# Antibody variants against a PA domain-containing protein

The antibody Fv covers a surface of strands and adjoining loops on its target, a PA domain-containing protein from Actinomycetota. This surface combines aliphatic side chains, a tryptophan and a proline with exposed glycine backbone, a lysine and two glutamates.

Target sequence: MASQALVGKVGTVITAIRGGERAGEVRLMLGGMAHYYLAYAATAIAAGAQILVINNRGARQIDVEPWPVEEGS

Starting Fv: VH: EVQLVQSGAEVKKPGSSVKVSCKASGGSFSIRYISWVRQAPGQGLEWMGAILPKYNIINYAQKFQGRVTITADESTSTAYMELSSLRSEDTAVYYCARSYNGDSGLGYWGQGTLVTVSS VL: NFMLTQPHSVSESPGKTVTISCTRSSGSIGSDPVQWYQQRPGSAPTTVIYEDSKRPSGVPDRFSGSIDSSSNSASLTISGLKTEDEADYYCQSSNYYTNELIFGGGTKLTVL

Co-folded model of the target and the binder:
Amino acid sequence: MASQALVGKVGTVITAIRGGERAGEVRLMLGGMAHYYLAYAATAIAAGAQILVINNRGARQIDVEPWPVEEGS
Amino acid sequence: EVQLVQSGAEVKKPGSSVKVSCKASGGSFSIRYISWVRQAPGQGLEWMGAILPKYNIINYAQKFQGRVTITADESTSTAYMELSSLRSEDTAVYYCARSYNGDSGLGYWGQGTLVTVSS
Amino acid sequence: NFMLTQPHSVSESPGKTVTISCTRSSGSIGSDPVQWYQQRPGSAPTTVIYEDSKRPSGVPDRFSGSIDSSSNSASLTISGLKTEDEADYYCQSSNYYTNELIFGGGTKLTVL
């Protein structure tokens, strides 16, 4: 059973996510260490964008959605 | 400018519940964490829990598990914190606070809501 | 959960520099980003440092944050102290396993 402790964490896309079942790669900073996951999203997400983890599939595979950056006024 | 405006002060009896509201404006609501933090008189800050409204992702501090309920209404950009089974030790100023772009910090703070629990 | 320990109070004269420490009891200080909050008497907190060393818009550059892995601590440094800096200061980190936010006990800064 995959842990859902990753759900709600924010990370950065390293290799663009193409959408559907065509994974990209994201980096999560967990405990001060970079951890890399294969990432799936409904739509394409460019490298460098921030993402929100919405599901952990297990085997270092996660589902993500865009996490838009908001300028600090 | 992001602003968080909280409901007014309340006086409650022991054993009752209180529900504090936090209305956000001037920025994103649904895609940012809203935390609740309290401060008893003369004491420090104590985190109670947080919600990410769009996905209904809710985290509670272990100390408050079972007594606190955090909710959000996206249509009004309002978060709520309800604390039940109130005791005199729950007398505090209750703050809401919204994250910047991360998931672990607080960027914008509401003005605070004093809840006084007395017989 | 871990604890974040701060000195109860610090004091320094206007124009001088003060450093407020924040020591983590277990696990690495570098495990999660550290924030610093300022709370003036009678007011809500405001954020002066986020993600270890970043300043929000409007916070002067005389406020700086740093991490020292050897002492397992974070520090808030305020240079060019002004009387308006007199406030309580709280550090905050998080437990990435439980998703809980953890505050330090707070430090009262007096500017004399």

All structures and effects described here come from computation, and none has been confirmed by experiment. Residues are numbered sequentially along each chain, not by an antibody scheme. Each step is compared with the baseline, the best design up to that point.

## Step 1: light-chain Tyr97Leu

Light-chain Tyr97Leu is predicted to improve binding. Tyrosine and leucine at this CDR-L3 position both only graze target Ala5, but nearby light-chain Asn99 gains a hydrogen bond to the Ala5 backbone. The benefit may therefore be indirect, with the smaller side chain letting the loop settle differently. The mutation enters the baseline.

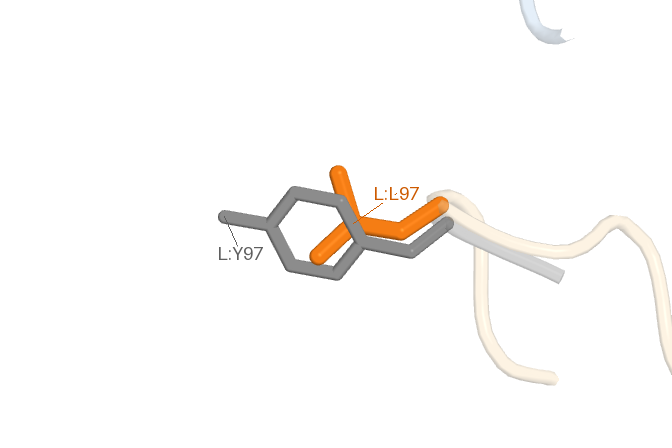
Light-chain Tyr97Leu, with the old side chain gray and the new one orange; target residues, blue in close-ups, are too distant to be drawn here. These views use one predicted model apiece and draw its polar contacts as dashes; the text follows the consensus of the predictions, so the two can differ.

## Step 2: heavy-chain Ile31Phe

Heavy-chain Ile31Phe, in CDR-H1, is predicted to be helpful and is carried forward. Both side chains rest against target Pro68, while heavy-chain Ser28 loses a hydrogen bond to target Glu70. Aromatic rings often pair well with proline, but the contacts alone do not explain the gain.

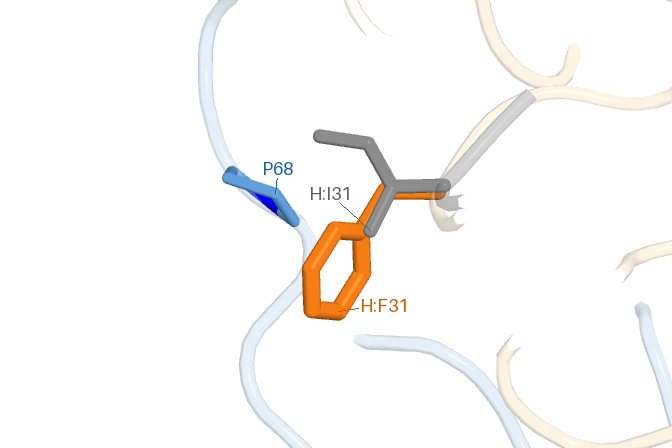
Heavy-chain Ile31Phe beside target Pro68.

## Step 3: heavy-chain Asp103Glu

In CDR-H3, heavy-chain Asp103Glu is predicted to improve binding. The aspartate, which meets target Val10 in the starting design, has no consistent partner in the current baseline. Glutamate forms a salt bridge with target Lys9, plausibly because its extra methylene extends the reach of the same charge. The mutation is kept.

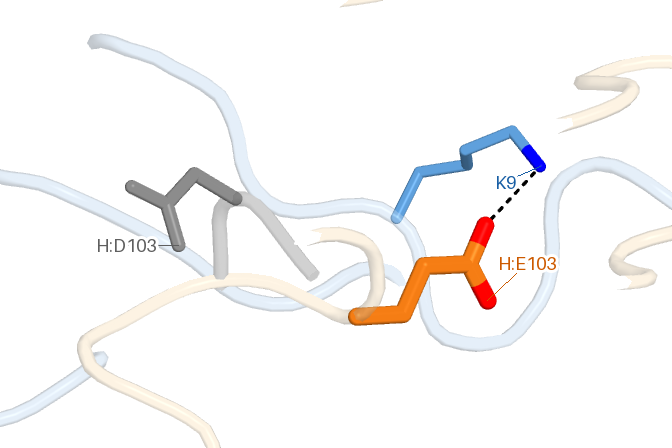
Heavy-chain Asp103Glu and target Lys9, with the old binder superimposed on the new pose.

## Step 4: heavy-chain Tyr55Thr

Heavy-chain Tyr55Thr is predicted to impair binding severely. The CDR-H2 tyrosine lies across target Leu52, Ile54 and Glu65, whereas threonine reaches only Ile54. Heavy-chain Ile57 also loses its contact with target Gly8. A short, branched side chain seems unable to span these strands as the ring does, and the baseline keeps tyrosine.

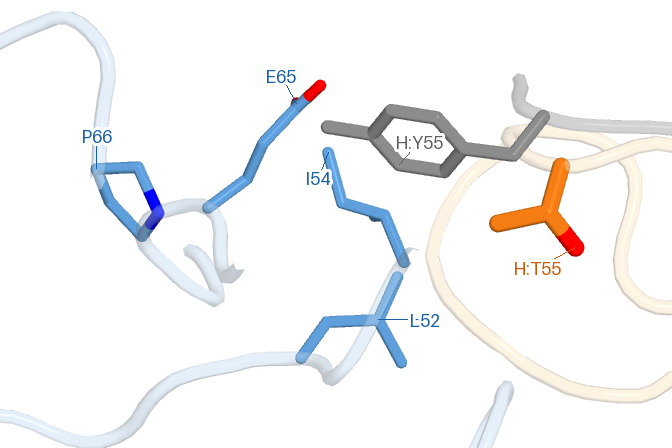
Heavy-chain Tyr55Thr with target Leu52, Ile54, Glu65 and Pro66.

## Step 5: light-chain Tyr96Gln

Light-chain Tyr96Gln is predicted to be very harmful and is discarded. This CDR-L3 residue keeps its backbone hydrogen bond to target Lys9, but the packing of the ring against target Met1, Leu30 and Gly31 disappears. Light-chain Ser31 and Asn99 lose hydrogen bonds to the backbone of target Gly31 and Ala5, respectively, and heavy-chain Asn101 rearranges its bonds. A flexible amide is probably a poor cover for this largely nonpolar patch.

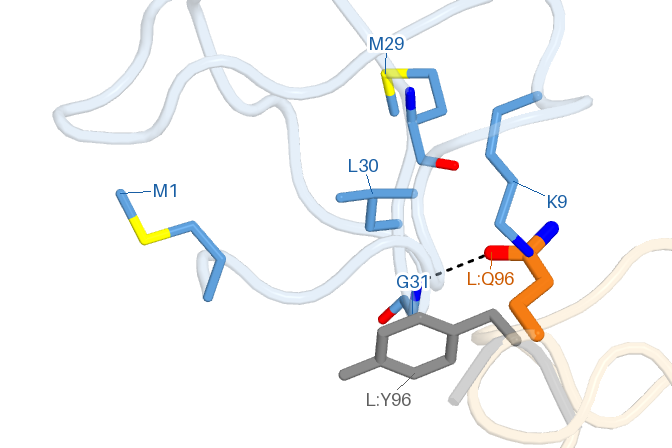
Light-chain Tyr96Gln among target Met1, Lys9, Met29, Leu30 and Gly31.

## Step 6: heavy-chain Arg98Tyr

At the base of CDR-H3, heavy-chain Arg98Tyr is predicted to impair binding greatly. Arginine forms a salt bridge with target Glu70, while the neutral tyrosine finds no lasting contact. Heavy-chain Ser28 also loses its backbone hydrogen bond to Glu70, and heavy-chain Arg32 lets go of target Trp67 and Pro68. The charge pair thus appears to hold this whole target loop against CDR-H1. Arginine stays.

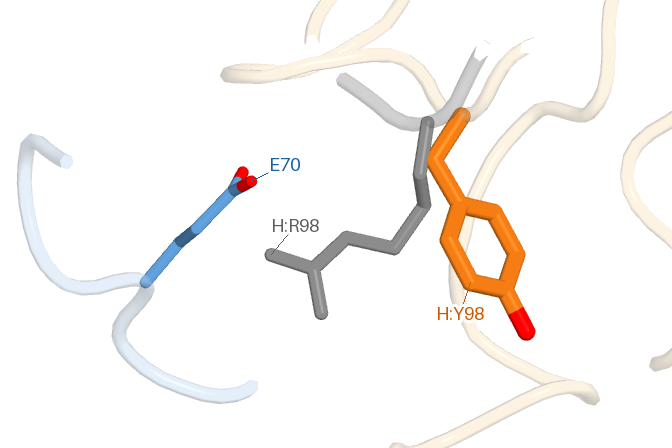
Heavy-chain Arg98Tyr near target Glu70.

## Step 7: heavy-chain Tyr100Lys

Heavy-chain Tyr100Lys is predicted to be harmful, so the baseline stands. The CDR-H3 tyrosine only brushes target Glu70, and lysine makes similarly faint contact with target Ser73. Neighbouring heavy-chain Asn101 trades a hydrogen bond to target Trp67 for contacts with target Val69 and Glu70. These changes do not clearly explain the loss, although the ring may help to shape the binder loop.

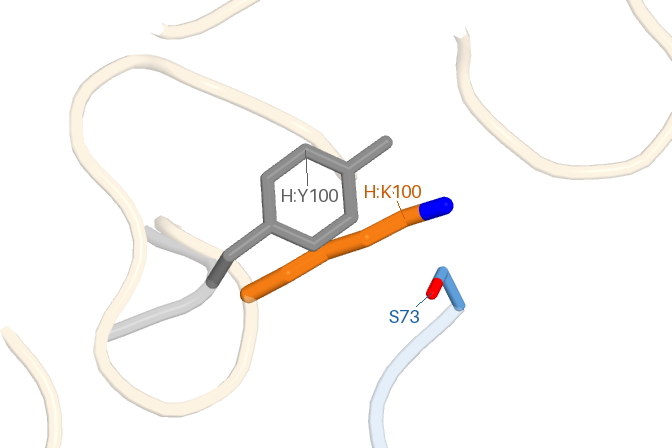
Heavy-chain Tyr100Lys near target Ser73.

## Step 8: light-chain Tyr96Asn

Light-chain Tyr96Asn is predicted to impair binding sharply. Asparagine retains the backbone bond to target Lys9 and adds hydrogen bonds to the backbone of target Met29 and Gly31, but gives up the packing of the tyrosine. Light-chain Leu97 now meets target Leu30 and Gly31, while light-chain Ser31 loses its hold on that glycine. The new polar bonds apparently cannot replace a buried ring, and the mutation is dropped.

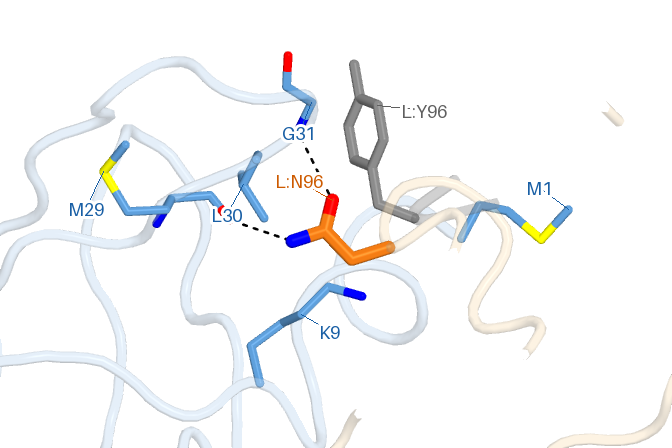
Light-chain Tyr96Asn with target Met1, Lys9, Met29, Leu30 and Gly31.

## Step 9: heavy-chain Ser28Leu + Leu52Val

Together, heavy-chain Ser28Leu + Leu52Val are predicted to improve binding, and both join the baseline. In CDR-H1, Leu28 keeps the backbone hydrogen bond to target Glu70 and adds packing against that residue. In CDR-H2, the shorter Val52 still touches target Trp67 but no longer reaches target Leu52.

Among other shifts, heavy-chain Glu103 gains packing against target Lys9 and a hydrogen bond to the backbone of target Val10. Because the two mutations arrive together, neither can be credited alone.

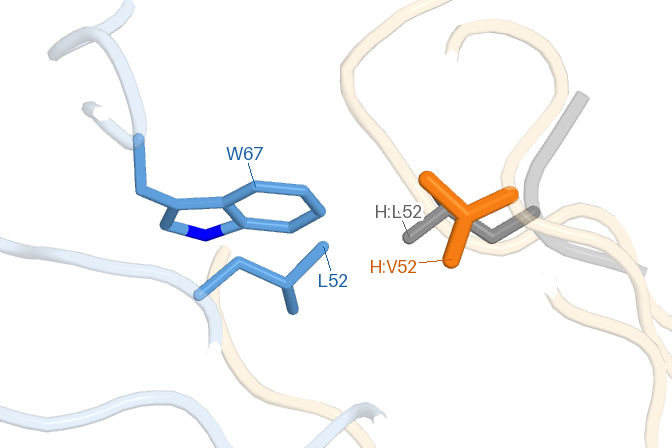
Heavy-chain Leu52Val with target Leu52 and Trp67.

## Step 10: light-chain Ser31Arg + Tyr96Leu

The pair light-chain Ser31Arg + Tyr96Leu is predicted to be harmful and is not kept. In CDR-L1, arginine reproduces the contact of serine with target Gly31 and its backbone bond to target Gly32. Leucine preserves the backbone bond to target Lys9 and the packing against Leu30, but loses Gly31. Reduced coverage of this patch would fit the other Tyr96 replacements, though the arginine may also contribute.

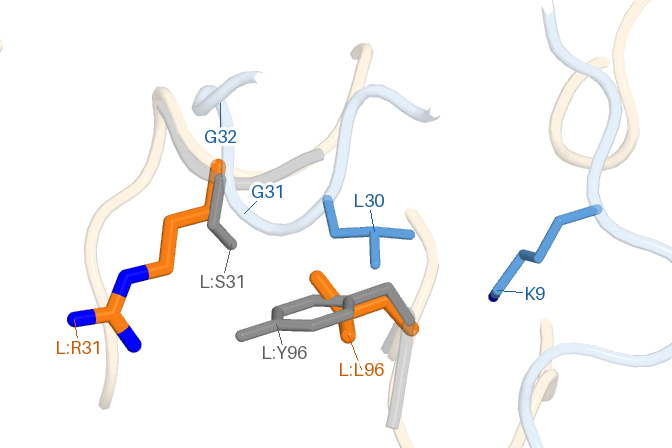
Light-chain Ser31Arg + Tyr96Leu with target Lys9, Leu30, Gly31 and Gly32.

## Step 11: heavy-chain Ile57Gln + light-chain Ser31Thr

Heavy-chain Ile57Gln + light-chain Ser31Thr is predicted to impair binding. Both positions keep their target partners: Val7 and Gly8 for the CDR-H2 glutamine, Gly31 and Gly32 for the threonine. Heavy-chain Tyr55 slips off target Ile54, while other contacts form nearby. Placing a polar amide against valine may be costly, but the contacts neither settle the cause nor separate the mutations. Both are set aside.

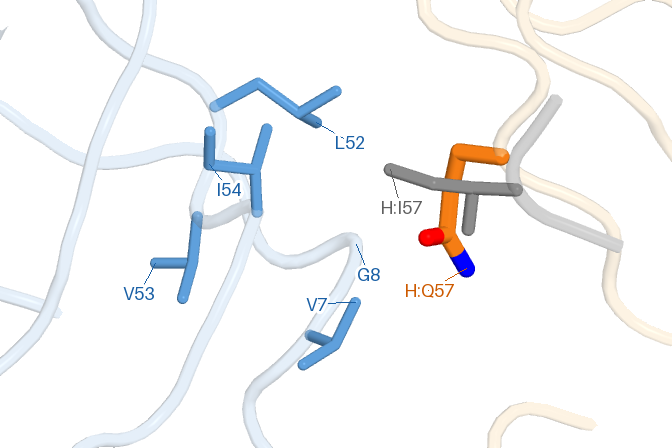
Heavy-chain Ile57Gln with target Val7, Gly8, Leu52, Val53 and Ile54.

## Step 12: heavy-chain Leu28Asn

Heavy-chain Leu28Asn is predicted to be harmless, with no clear gain. Asparagine still lies against target Glu70 and hydrogen-bonds to it through the side chain instead of the backbone. Heavy-chain Tyr100 and Asn101 add contacts with the same end of the target. The position seems to accept polar and nonpolar residues alike, and leucine remains in the baseline.

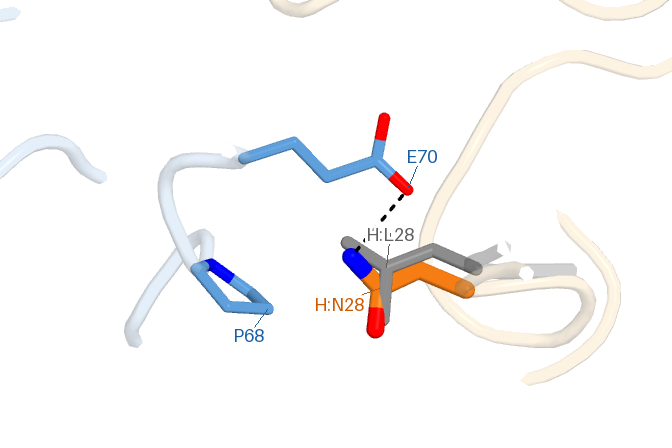
Heavy-chain Leu28Asn beside target Pro68 and Glu70.

## Step 13: heavy-chain Tyr55Asp

Heavy-chain Tyr55Asp is predicted to be highly harmful and is rejected. Packing against target Leu52, Ile54 and Glu65 vanishes, and the new carboxylate sits close to that of Glu65. Repulsion probably adds to the cost, but neutral threonine also fares very poorly, which points to the missing ring as the shared cause.

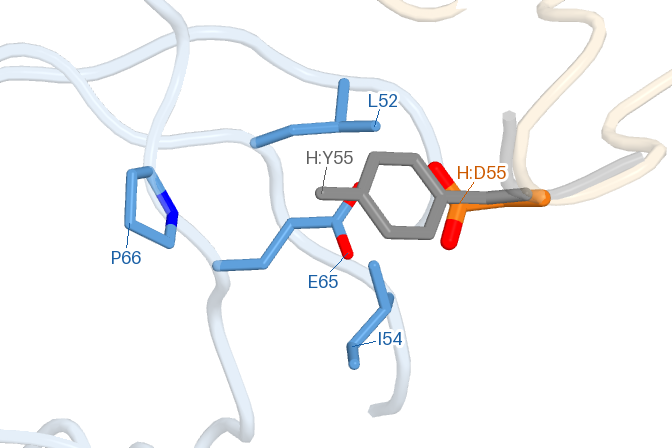
Heavy-chain Tyr55Asp with target Leu52, Ile54, Glu65 and Pro66.

## Step 14: heavy-chain Phe31Trp

With heavy-chain Phe31Trp, predicted binding is about unchanged. The indole rests on target Pro68 as the phenyl ring does and picks up no further partner, so its extra surface appears to go unused. Phenylalanine is retained.

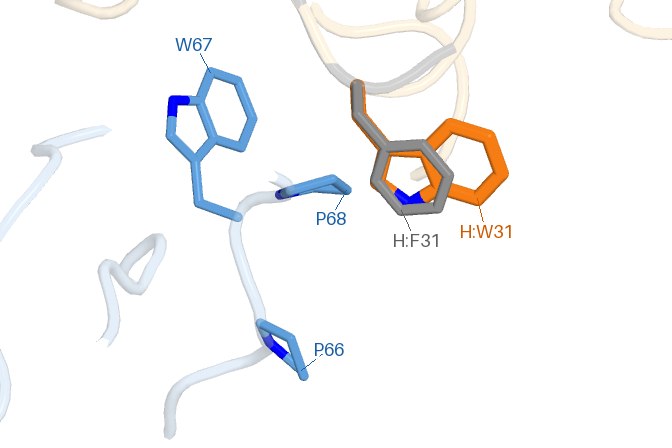
Heavy-chain Phe31Trp beside target Pro66, Trp67 and Pro68.

## Step 15: heavy-chain Phe31Glu

Heavy-chain Phe31Glu is predicted to be neutral, leaving the baseline as it is. Glutamate also contacts target Pro68, presumably through its methylenes, and heavy-chain Asn101 gains contacts with target Val69 and Glu70. Although phenylalanine outperforms isoleucine in step 2, an aromatic ring does not seem necessary in this background.

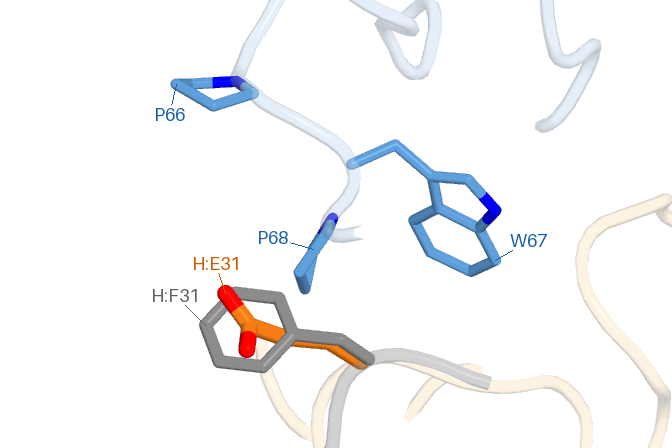
Heavy-chain Phe31Glu beside target Pro66, Trp67 and Pro68.

## Step 16: heavy-chain Ile57Leu

Heavy-chain Ile57Leu is predicted neither to improve nor to impair binding. Leucine covers target Val7 and Gly8 as isoleucine does. Heavy-chain Tyr33 gains contact with target Trp67, while heavy-chain Tyr55 loses target Ile54. Similar size and hydrophobicity probably make the isomers interchangeable, and isoleucine stays.

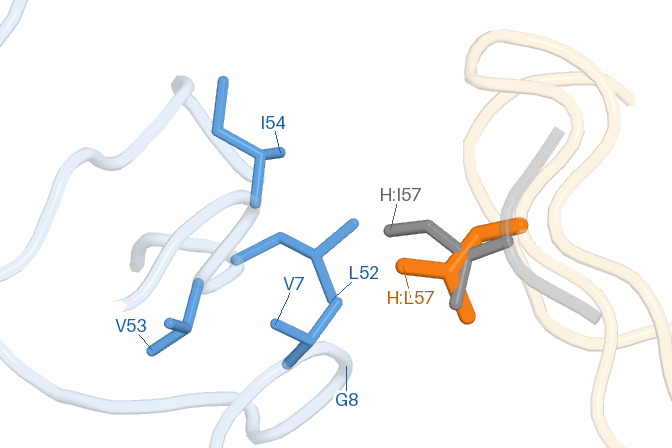
Heavy-chain Ile57Leu with target Val7, Gly8, Leu52, Val53 and Ile54.

## Step 17: heavy-chain Glu103Pro

Heavy-chain Glu103Pro is predicted to be harmless, but offers no advantage and is not adopted. In this baseline, glutamate lies against target Lys9 and hydrogen-bonds to the backbone of Val10. Proline instead packs against Val10, and light-chain Tyr96 regains target Met1. Nonpolar contact may offset the lost bond, which suggests that the negative charge is dispensable here.

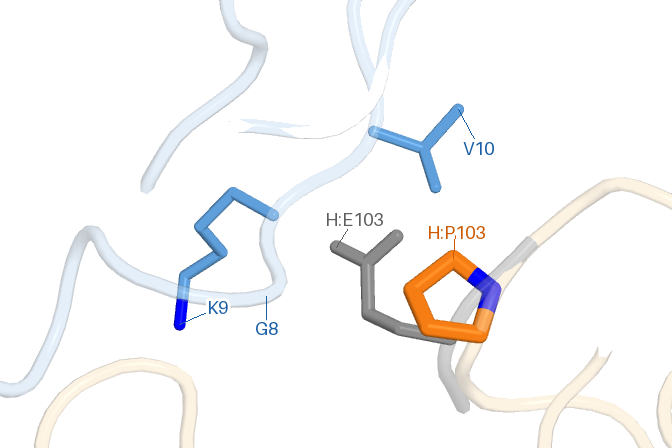
Heavy-chain Glu103Pro with target Gly8, Lys9 and Val10.

## The resulting design

The best design overall is the baseline set in step 9. It carries light-chain Tyr97Leu and heavy-chain Ser28Leu + Ile31Phe + Leu52Val + Asp103Glu. Its interface is modelled with confidence, and it is predicted to bind far better than the starting Fv.

Final Fv: VH: EVQLVQSGAEVKKPGSSVKVSCKASGGLFSFRYISWVRQAPGQGLEWMGAIVPKYNIINYAQKFQGRVTITADESTSTAYMELSSLRSEDTAVYYCARSYNGESGLGYWGQGTLVTVSS VL: NFMLTQPHSVSESPGKTVTISCTRSSGSIGSDPVQWYQQRPGSAPTTVIYEDSKRPSGVPDRFSGSIDSSSNSASLTISGLKTEDEADYYCQSSNYLTNELIFGGGTKLTVL

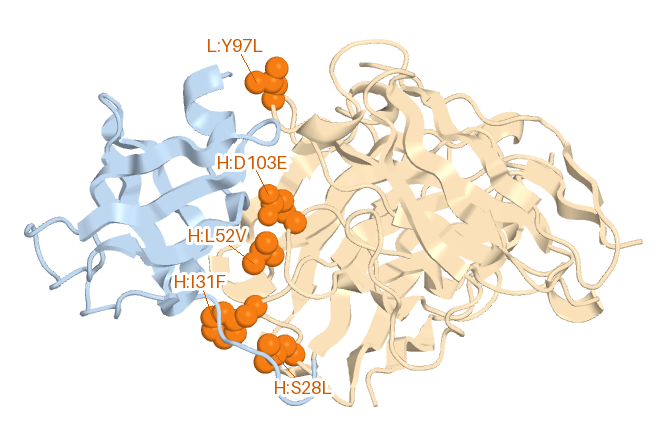
The whole final complex, with the target pale blue, the binder pale orange and the side chains that differ from the start as orange spheres.

## What this target wants from a binder

The predictions favor three anchors: heavy-chain Tyr55 spread over target Leu52, Ile54 and Glu65; light-chain Tyr96 covering target Leu30 and Gly31; and heavy-chain Arg98 paired with target Glu70. The first two appear to need a broad ring, and the third a positive charge. Smaller polar residues in place of either tyrosine, an acid beside target Glu65, and removal of the arginine salt bridge are the changes to avoid most. Extra hydrogen bonds do not rescue the lost ring at light-chain position 96.

Around these anchors, the predictions allow more freedom. In the heavy chain, position 31 can meet target Pro68 with phenylalanine, tryptophan or glutamate, and position 28 can meet target Glu70 with leucine or asparagine. Either isoleucine or leucine at position 57 suits target Val7 and Gly8. Near target Lys9 and Val10, position 103 does better with glutamate than aspartate, and about as well with proline as with glutamate. Valine at heavy-chain position 52 is supported only as part of a pair.

Residues with little direct contact also matter: the predictions favor leucine over tyrosine at light-chain position 97, and tyrosine over lysine at heavy-chain position 100.